# A minibinder against bacterial uracil phosphoribosyltransferase, swap by swap

The starting design was a helical minibinder of 71 residues, set against a bacterial uracil phosphoribosyltransferase mainly through its fourth helix. Every structure and every effect on binding described here was predicted by computer, not measured.

Target: MALEIIDHPLLRHKLNLVRDKHTPSERLRSLLEEITLMAMPFILSELPLKTERVETPMGVGSFEFVEEDRFVFVCILRAGLPMLSGALRALPKARAGFLAIKRDEHTLTPEIFYRRLPPLENRHVVVLDPMLATGGTLDLALKETKSMKPKRLLVFNLVASPQGLQRVMSAHPEVDFFLLSLDEGLSPAGYIVPGVGDIGDRLFTEGL

Starting binder: DIMKYLKKEFEKNGIDPEEVLKYAKEYAKEKKGSITEQADAIFKKVAKNPHFSRKQIIKIKVMLRLVLVSQ

Predicted starting complex, target first:
């Protein structure tokens, strides 16, 4: 288990642009992509490497490369989608998986209503969602992906609540958690405060 | 167990985890200020190292808030 707060002034700057209610949707989508791309070196500090011979303009040498196909990025739809774009720019040969989770109206519990995952066995799996609020969505996503026996399971969120983070860390002690900010808490309605608002709507459906 | 993890991380930073728990329980009873304000107050009481880096301070205060929310 590890908890890492990614503290870099450029990432802090871009997160704060996401927080700004006046930032338009098209910029928000590019910001999430940029943030995720720039966070990859911090999240993927321990990478499987391979050595390959390379013909350079100055001769042949042996150089290290990432074993990119050992990685799977799991996108929590819909808000994780621009983050997936950023992650795949870092590791283009990685595979992608998709989960969409909503609250069941009868049980009031989270339920997966769309699932398309490549094989995860022995892969380095990174779950991408901009927000960790109550932890219910992420808890279900981690249960689903863990059942597929990944070699390593990591999470990247932009913002988290203390309550949500405590919940998922307690339930999933084998997972490594990465975030840019732990915010103050949750509103009575379950939104992260100060947070980023309803980022899914801001990204795709809000008053454009 | 998250508390086992947090205790080890506090010890790595020269912070007594039992002292942290003592103050966290006191704040839980008194309900004084936001979790951030409570964590800042506890940090002043338990952080004996005058030379913590920015990254260390950020992580220590995050961990203090996780302890507080667990109360």

Along the binder's helix 4, I58, V62, L66 and V69 covered a stretch of target running from I5 past L182 to P162 and Q166. In helix 1, I2 and Y5 lay against the target's M169, with Y5 also reaching the target's N-terminal strand. Binder residues S34, I35 and T36 hydrogen-bonded to the target's E184.

Each mutant was built on the current lead, initially this design, and compared with it.

## L66P and S70L

With L66P and S70L, the mutant was expected to be a much weaker binder. L66 had nestled against the target's P162, L165 and Q166, while S70 only grazed Q166. The mutant could not be placed reliably on the target. Proline disrupting helix 4 is a plausible cause, though the swaps were not separated.

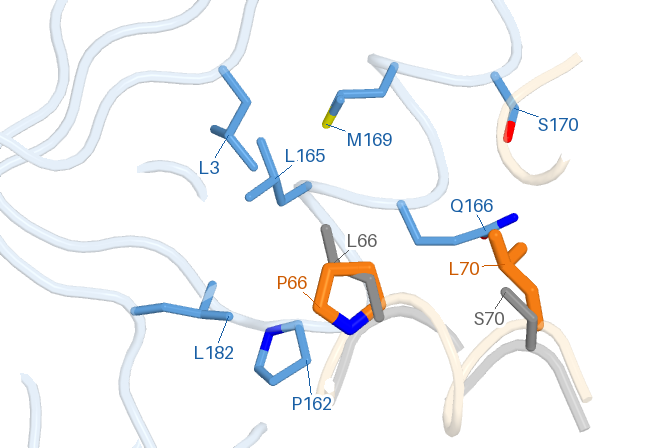
L66P and S70L, laid onto the earlier design's pose near target P162, L165 and Q166, with old side chains gray, new ones orange and target residues blue. These views use one predicted model apiece and draw its polar contacts as dashes; the text goes by what most predictions agree on, which may be fewer bonds.

## Y5M

Y5M was expected to make a weaker binder. The tyrosine had touched the target's M1, A2, L3 and M169 and hydrogen-bonded to the L3 backbone. Methionine, with neither ring nor hydroxyl, kept only M1. Elsewhere, the binder's S34 lost its hydrogen bond to target E184.

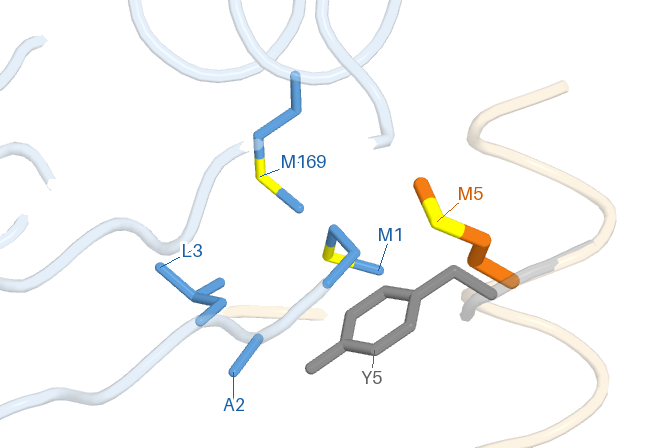
Y5M beside target M1, A2, L3 and M169.

## I2E and S70N

Combining I2E with S70N gave what was expected to be a weaker binder. Glutamate still reached the target's M169 and S170 but lost Q166, to which the new N70 hydrogen-bonded. A charge beside the greasy M169 may have cost more than that bond returned.

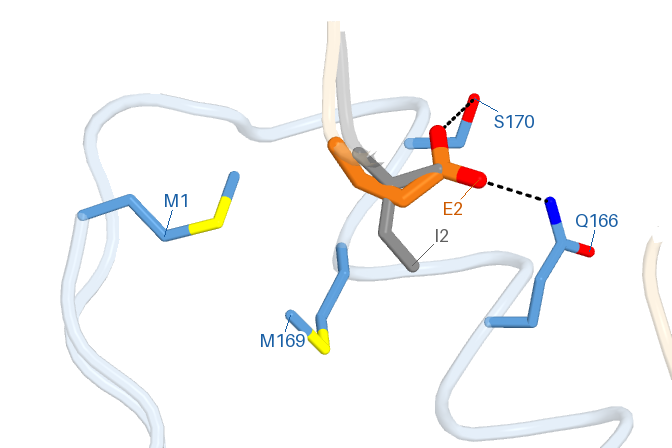
I2E with target Q166, M169 and S170.

## Y5I and R54S

The Y5I, R54S mutant was expected to be a far weaker binder. Isoleucine touched only the target's M1 and P173, and the hydrogen bond to L3 vanished. Serine gave up R54's salt bridge with target D7, and the binder's V69 slipped off Q166. Losses at both sites probably contributed.

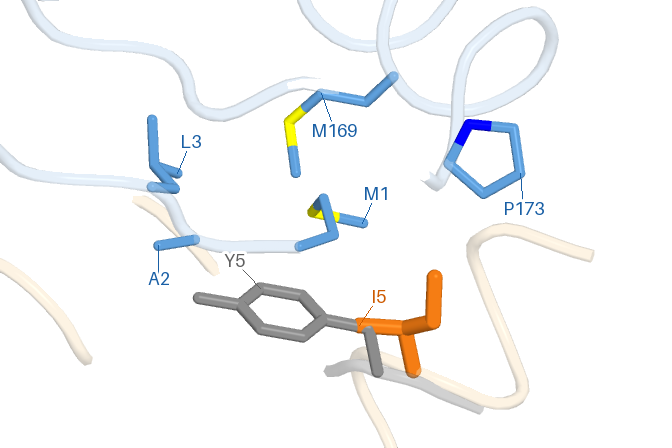
Y5I among target M1, A2, L3, M169 and P173.

## I58F and R65P

A much weaker binder was expected from I58F with R65P. I58 had rested on the target's I5 and D7, and R65 had lain along L182, hydrogen-bonding to its backbone. No dependable bound arrangement emerged. Proline within helix 4 was again a suspect, so this said little about phenylalanine.

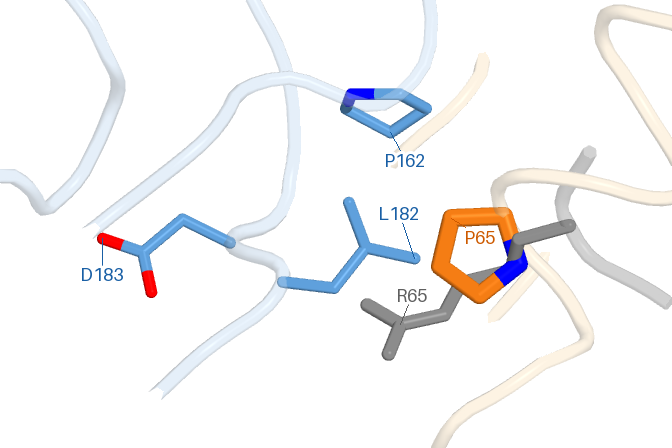
R65P near target P162, L182 and D183.

## R54Y and I58M

After R54Y and I58M, the design was expected to be a weaker binder. Methionine kept the contacts with target I5 and D7, but tyrosine merely brushed D7 and R12, forfeiting the salt bridge. The binder's K59 also lost its hydrogen bond to the target's L3 backbone, although R65 gained one to the D183 backbone.

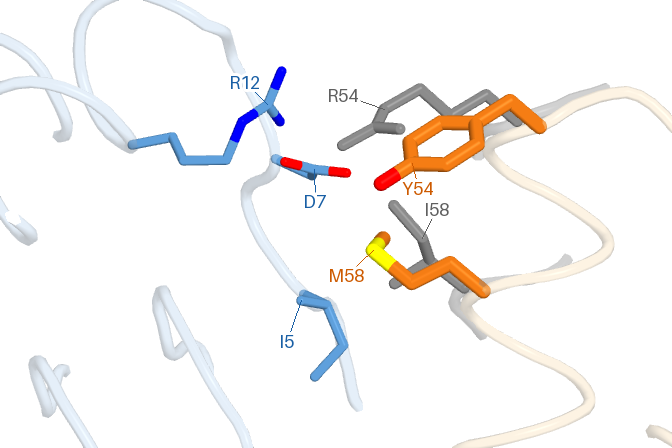
R54Y and I58M facing target I5, D7 and R12.

## S34R and K59V

S34R plus K59V was expected to yield a far weaker binder. Serine had hydrogen-bonded to target E184, and lysine to the backbone of target L3, which a valine side chain cannot do. The mutant's placement was too uncertain to show which swap mattered more.

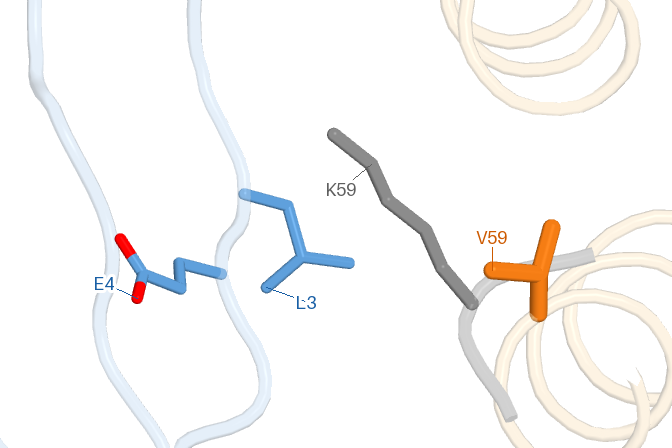
K59V next to target L3 and E4.

## R54D and V62Q

The mutant carrying R54D and V62Q was expected to be a much weaker binder. Aspartate replaced the salt bridge to target D7 with a like charge and held no lasting contact. Glutamine only skimmed the nonpolar I5 and L182, where valine had sat snugly. The binder's I35 and T36 also lost their hydrogen bonds to E184, and a new contact between R65 and target P162 evidently did not compensate.

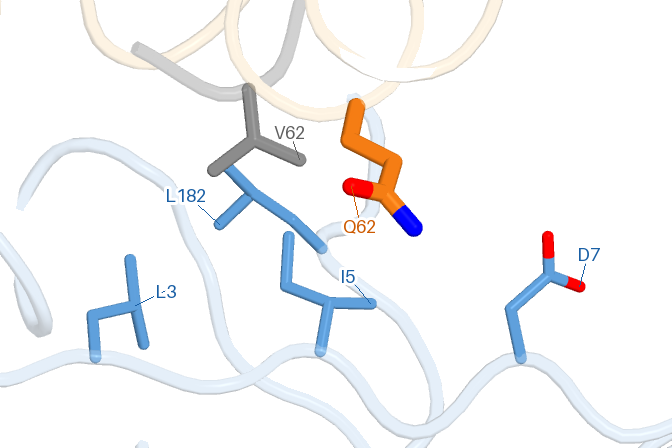
V62Q with target L3, I5, D7 and L182.

## R54Y and S70T

Paired with S70T, R54Y was expected to give a weaker binder. Threonine settled against the target's Q166, but tyrosine again made only glancing contact with D7 and R12. The missing salt bridge was the likeliest cause, even though arginine had carried the drawback of sitting near the positive R12.

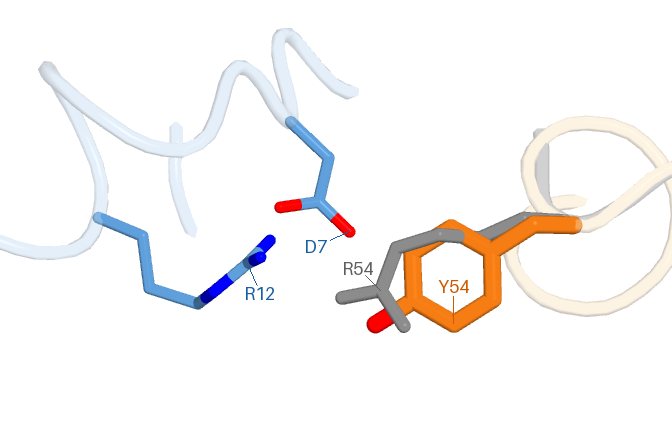
R54Y beside target D7 and R12.

## V69R

V69R alone was expected to produce a far weaker binder. Valine had fitted against the target's P162, Q163 and Q166, whereas arginine retained only P162. The binder's I2 also left target S170, and S34 lost its bond to E184. The long, charged side chain seemed to unsettle more than its own site.

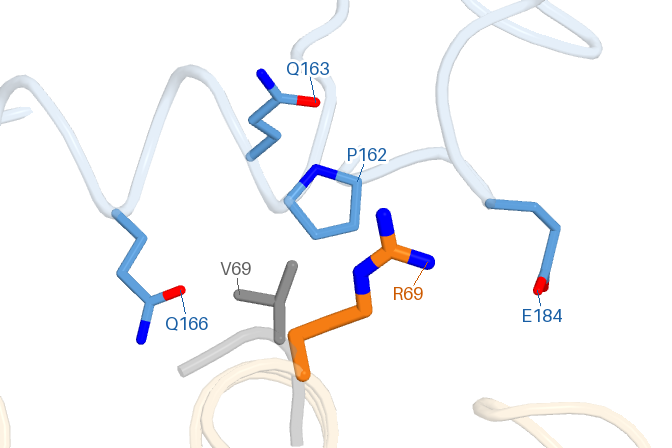
V69R near target P162, Q163, Q166 and E184.

## I2L

With I2L, the mutant was expected to be a stronger binder. Leucine kept the target's Q166 and M169 but dropped S170, and the binder's L66 lost P162. These contacts did not explain the gain, though leucine generally suits a helix better than isoleucine. This mutant became the current lead.

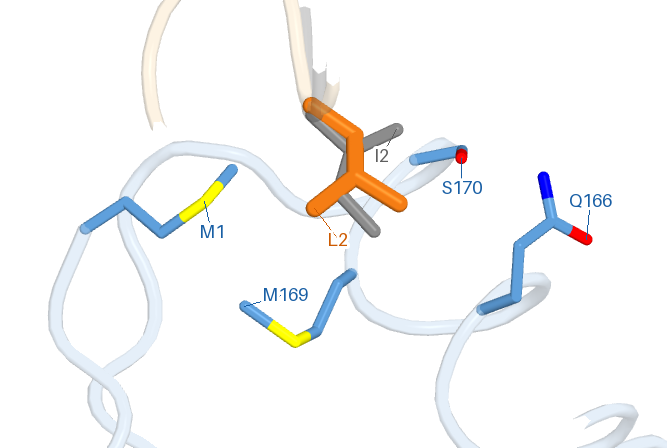
I2L against target Q166, M169 and S170.

## V62A and R65M

Adding V62A and R65M was expected to make a stronger binder than the I2L lead. Alanine kept the target's I5 but no longer reached L182. Methionine stayed against L182 without arginine's hydrogen bond, and the binder's I35 came to rest on E184. An uncharged chain may suit that leucine, or the smaller alanine may have eased the fit. Neither swap was tested alone, and both were carried forward.

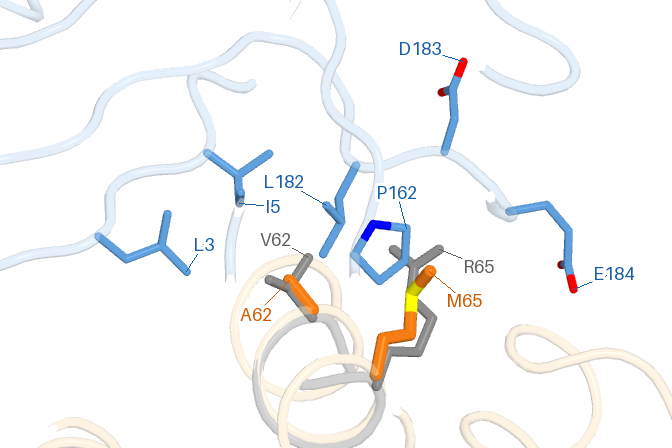
V62A and R65M around target I5, P162, L182 and E184.

## I35V

I35V was expected to be about as strong a binder as the current lead. The shorter side chain lost touch with the target's P162 and E184, but the backbone hydrogen bond to E184 survived and the binder's M65 picked up P162, perhaps offsetting the loss. The lead kept I35.

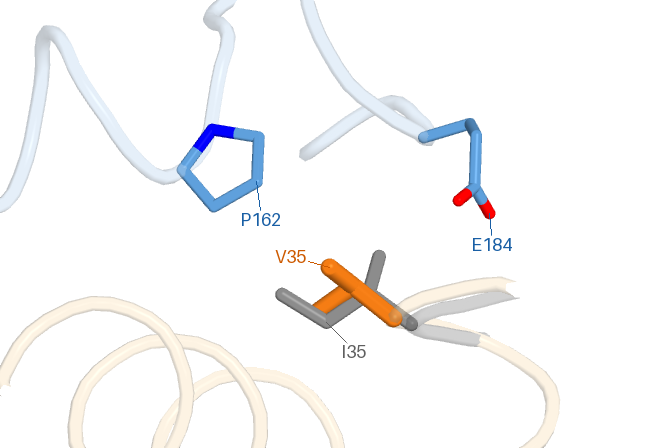
I35V with target P162 and E184.

## K4D and S34T

Together, K4D and S34T were expected to leave the binder neither stronger nor weaker. Binder position 4 stayed clear of the target with either charge. Threonine leaned on target E184, which serine by then hardly reached. Neither swap was kept.

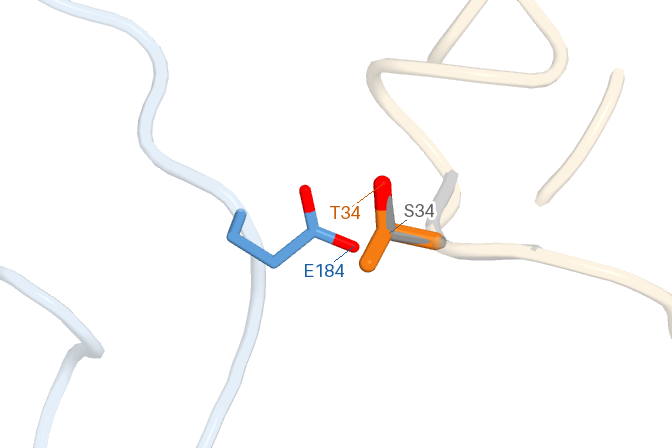
S34T beside target E184, in the mutant that also carried K4D.

## S34T

On its own, S34T was expected to be a binder of much the same strength. Threonine again made closer contact with target E184 for no apparent benefit, suggesting that K4D had not been masking a gain. The lead was unchanged.

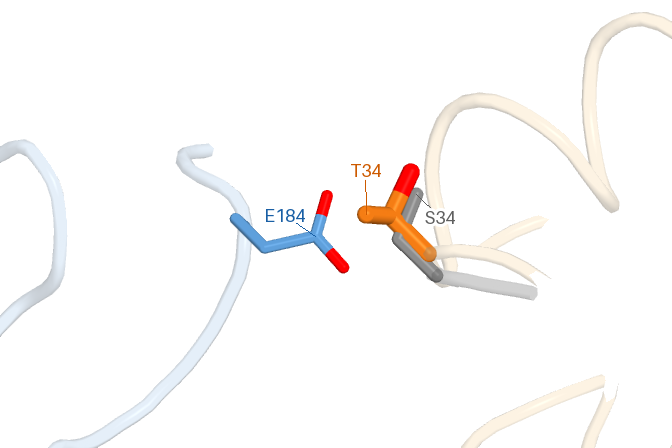
The single swap S34T next to target E184.

## The final design

The best design carried I2L, V62A and R65M, and was expected to be a much stronger binder than the start. Its interface was modelled with confidence and also included a salt bridge from the binder's K55 to target E4.

Final binder: DLMKYLKKEFEKNGIDPEEVLKYAKEYAKEKKGSITEQADAIFKKVAKNPHFSRKQIIKIKAMLMLVLVSQ

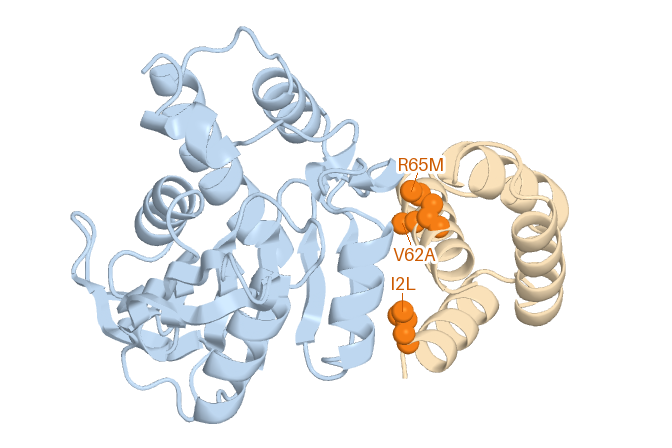
The final complex, with the target pale blue, the binder pale orange and the side chains that differ from the start as orange spheres.

## What this target wants from a binder

The predictions favored a largely nonpolar face on the binder's helix 4: I58 and a small A62 over the target's I5, M65 on L182, L66 by L165 and Q166, and a compact V69 against P162, Q163 and Q166. In helix 1 they favored leucine at position 2 beside the target's M169, and tyrosine at position 5, which both covered the N-terminal residues and bonded to the L3 backbone.

The polar anchors worth keeping appeared to be the binder's R54 to target D7, K59 to the L3 backbone, and I35 and T36 to E184. Conservative swaps at binder positions 34 and 35 made little predicted difference.

The clearest things to avoid were arginine at 69 and methionine in place of Y5. The predictions also leaned against proline in helix 4, glutamate at 2, glutamine at 62 and replacing R54 or K59, although that evidence came only from paired swaps.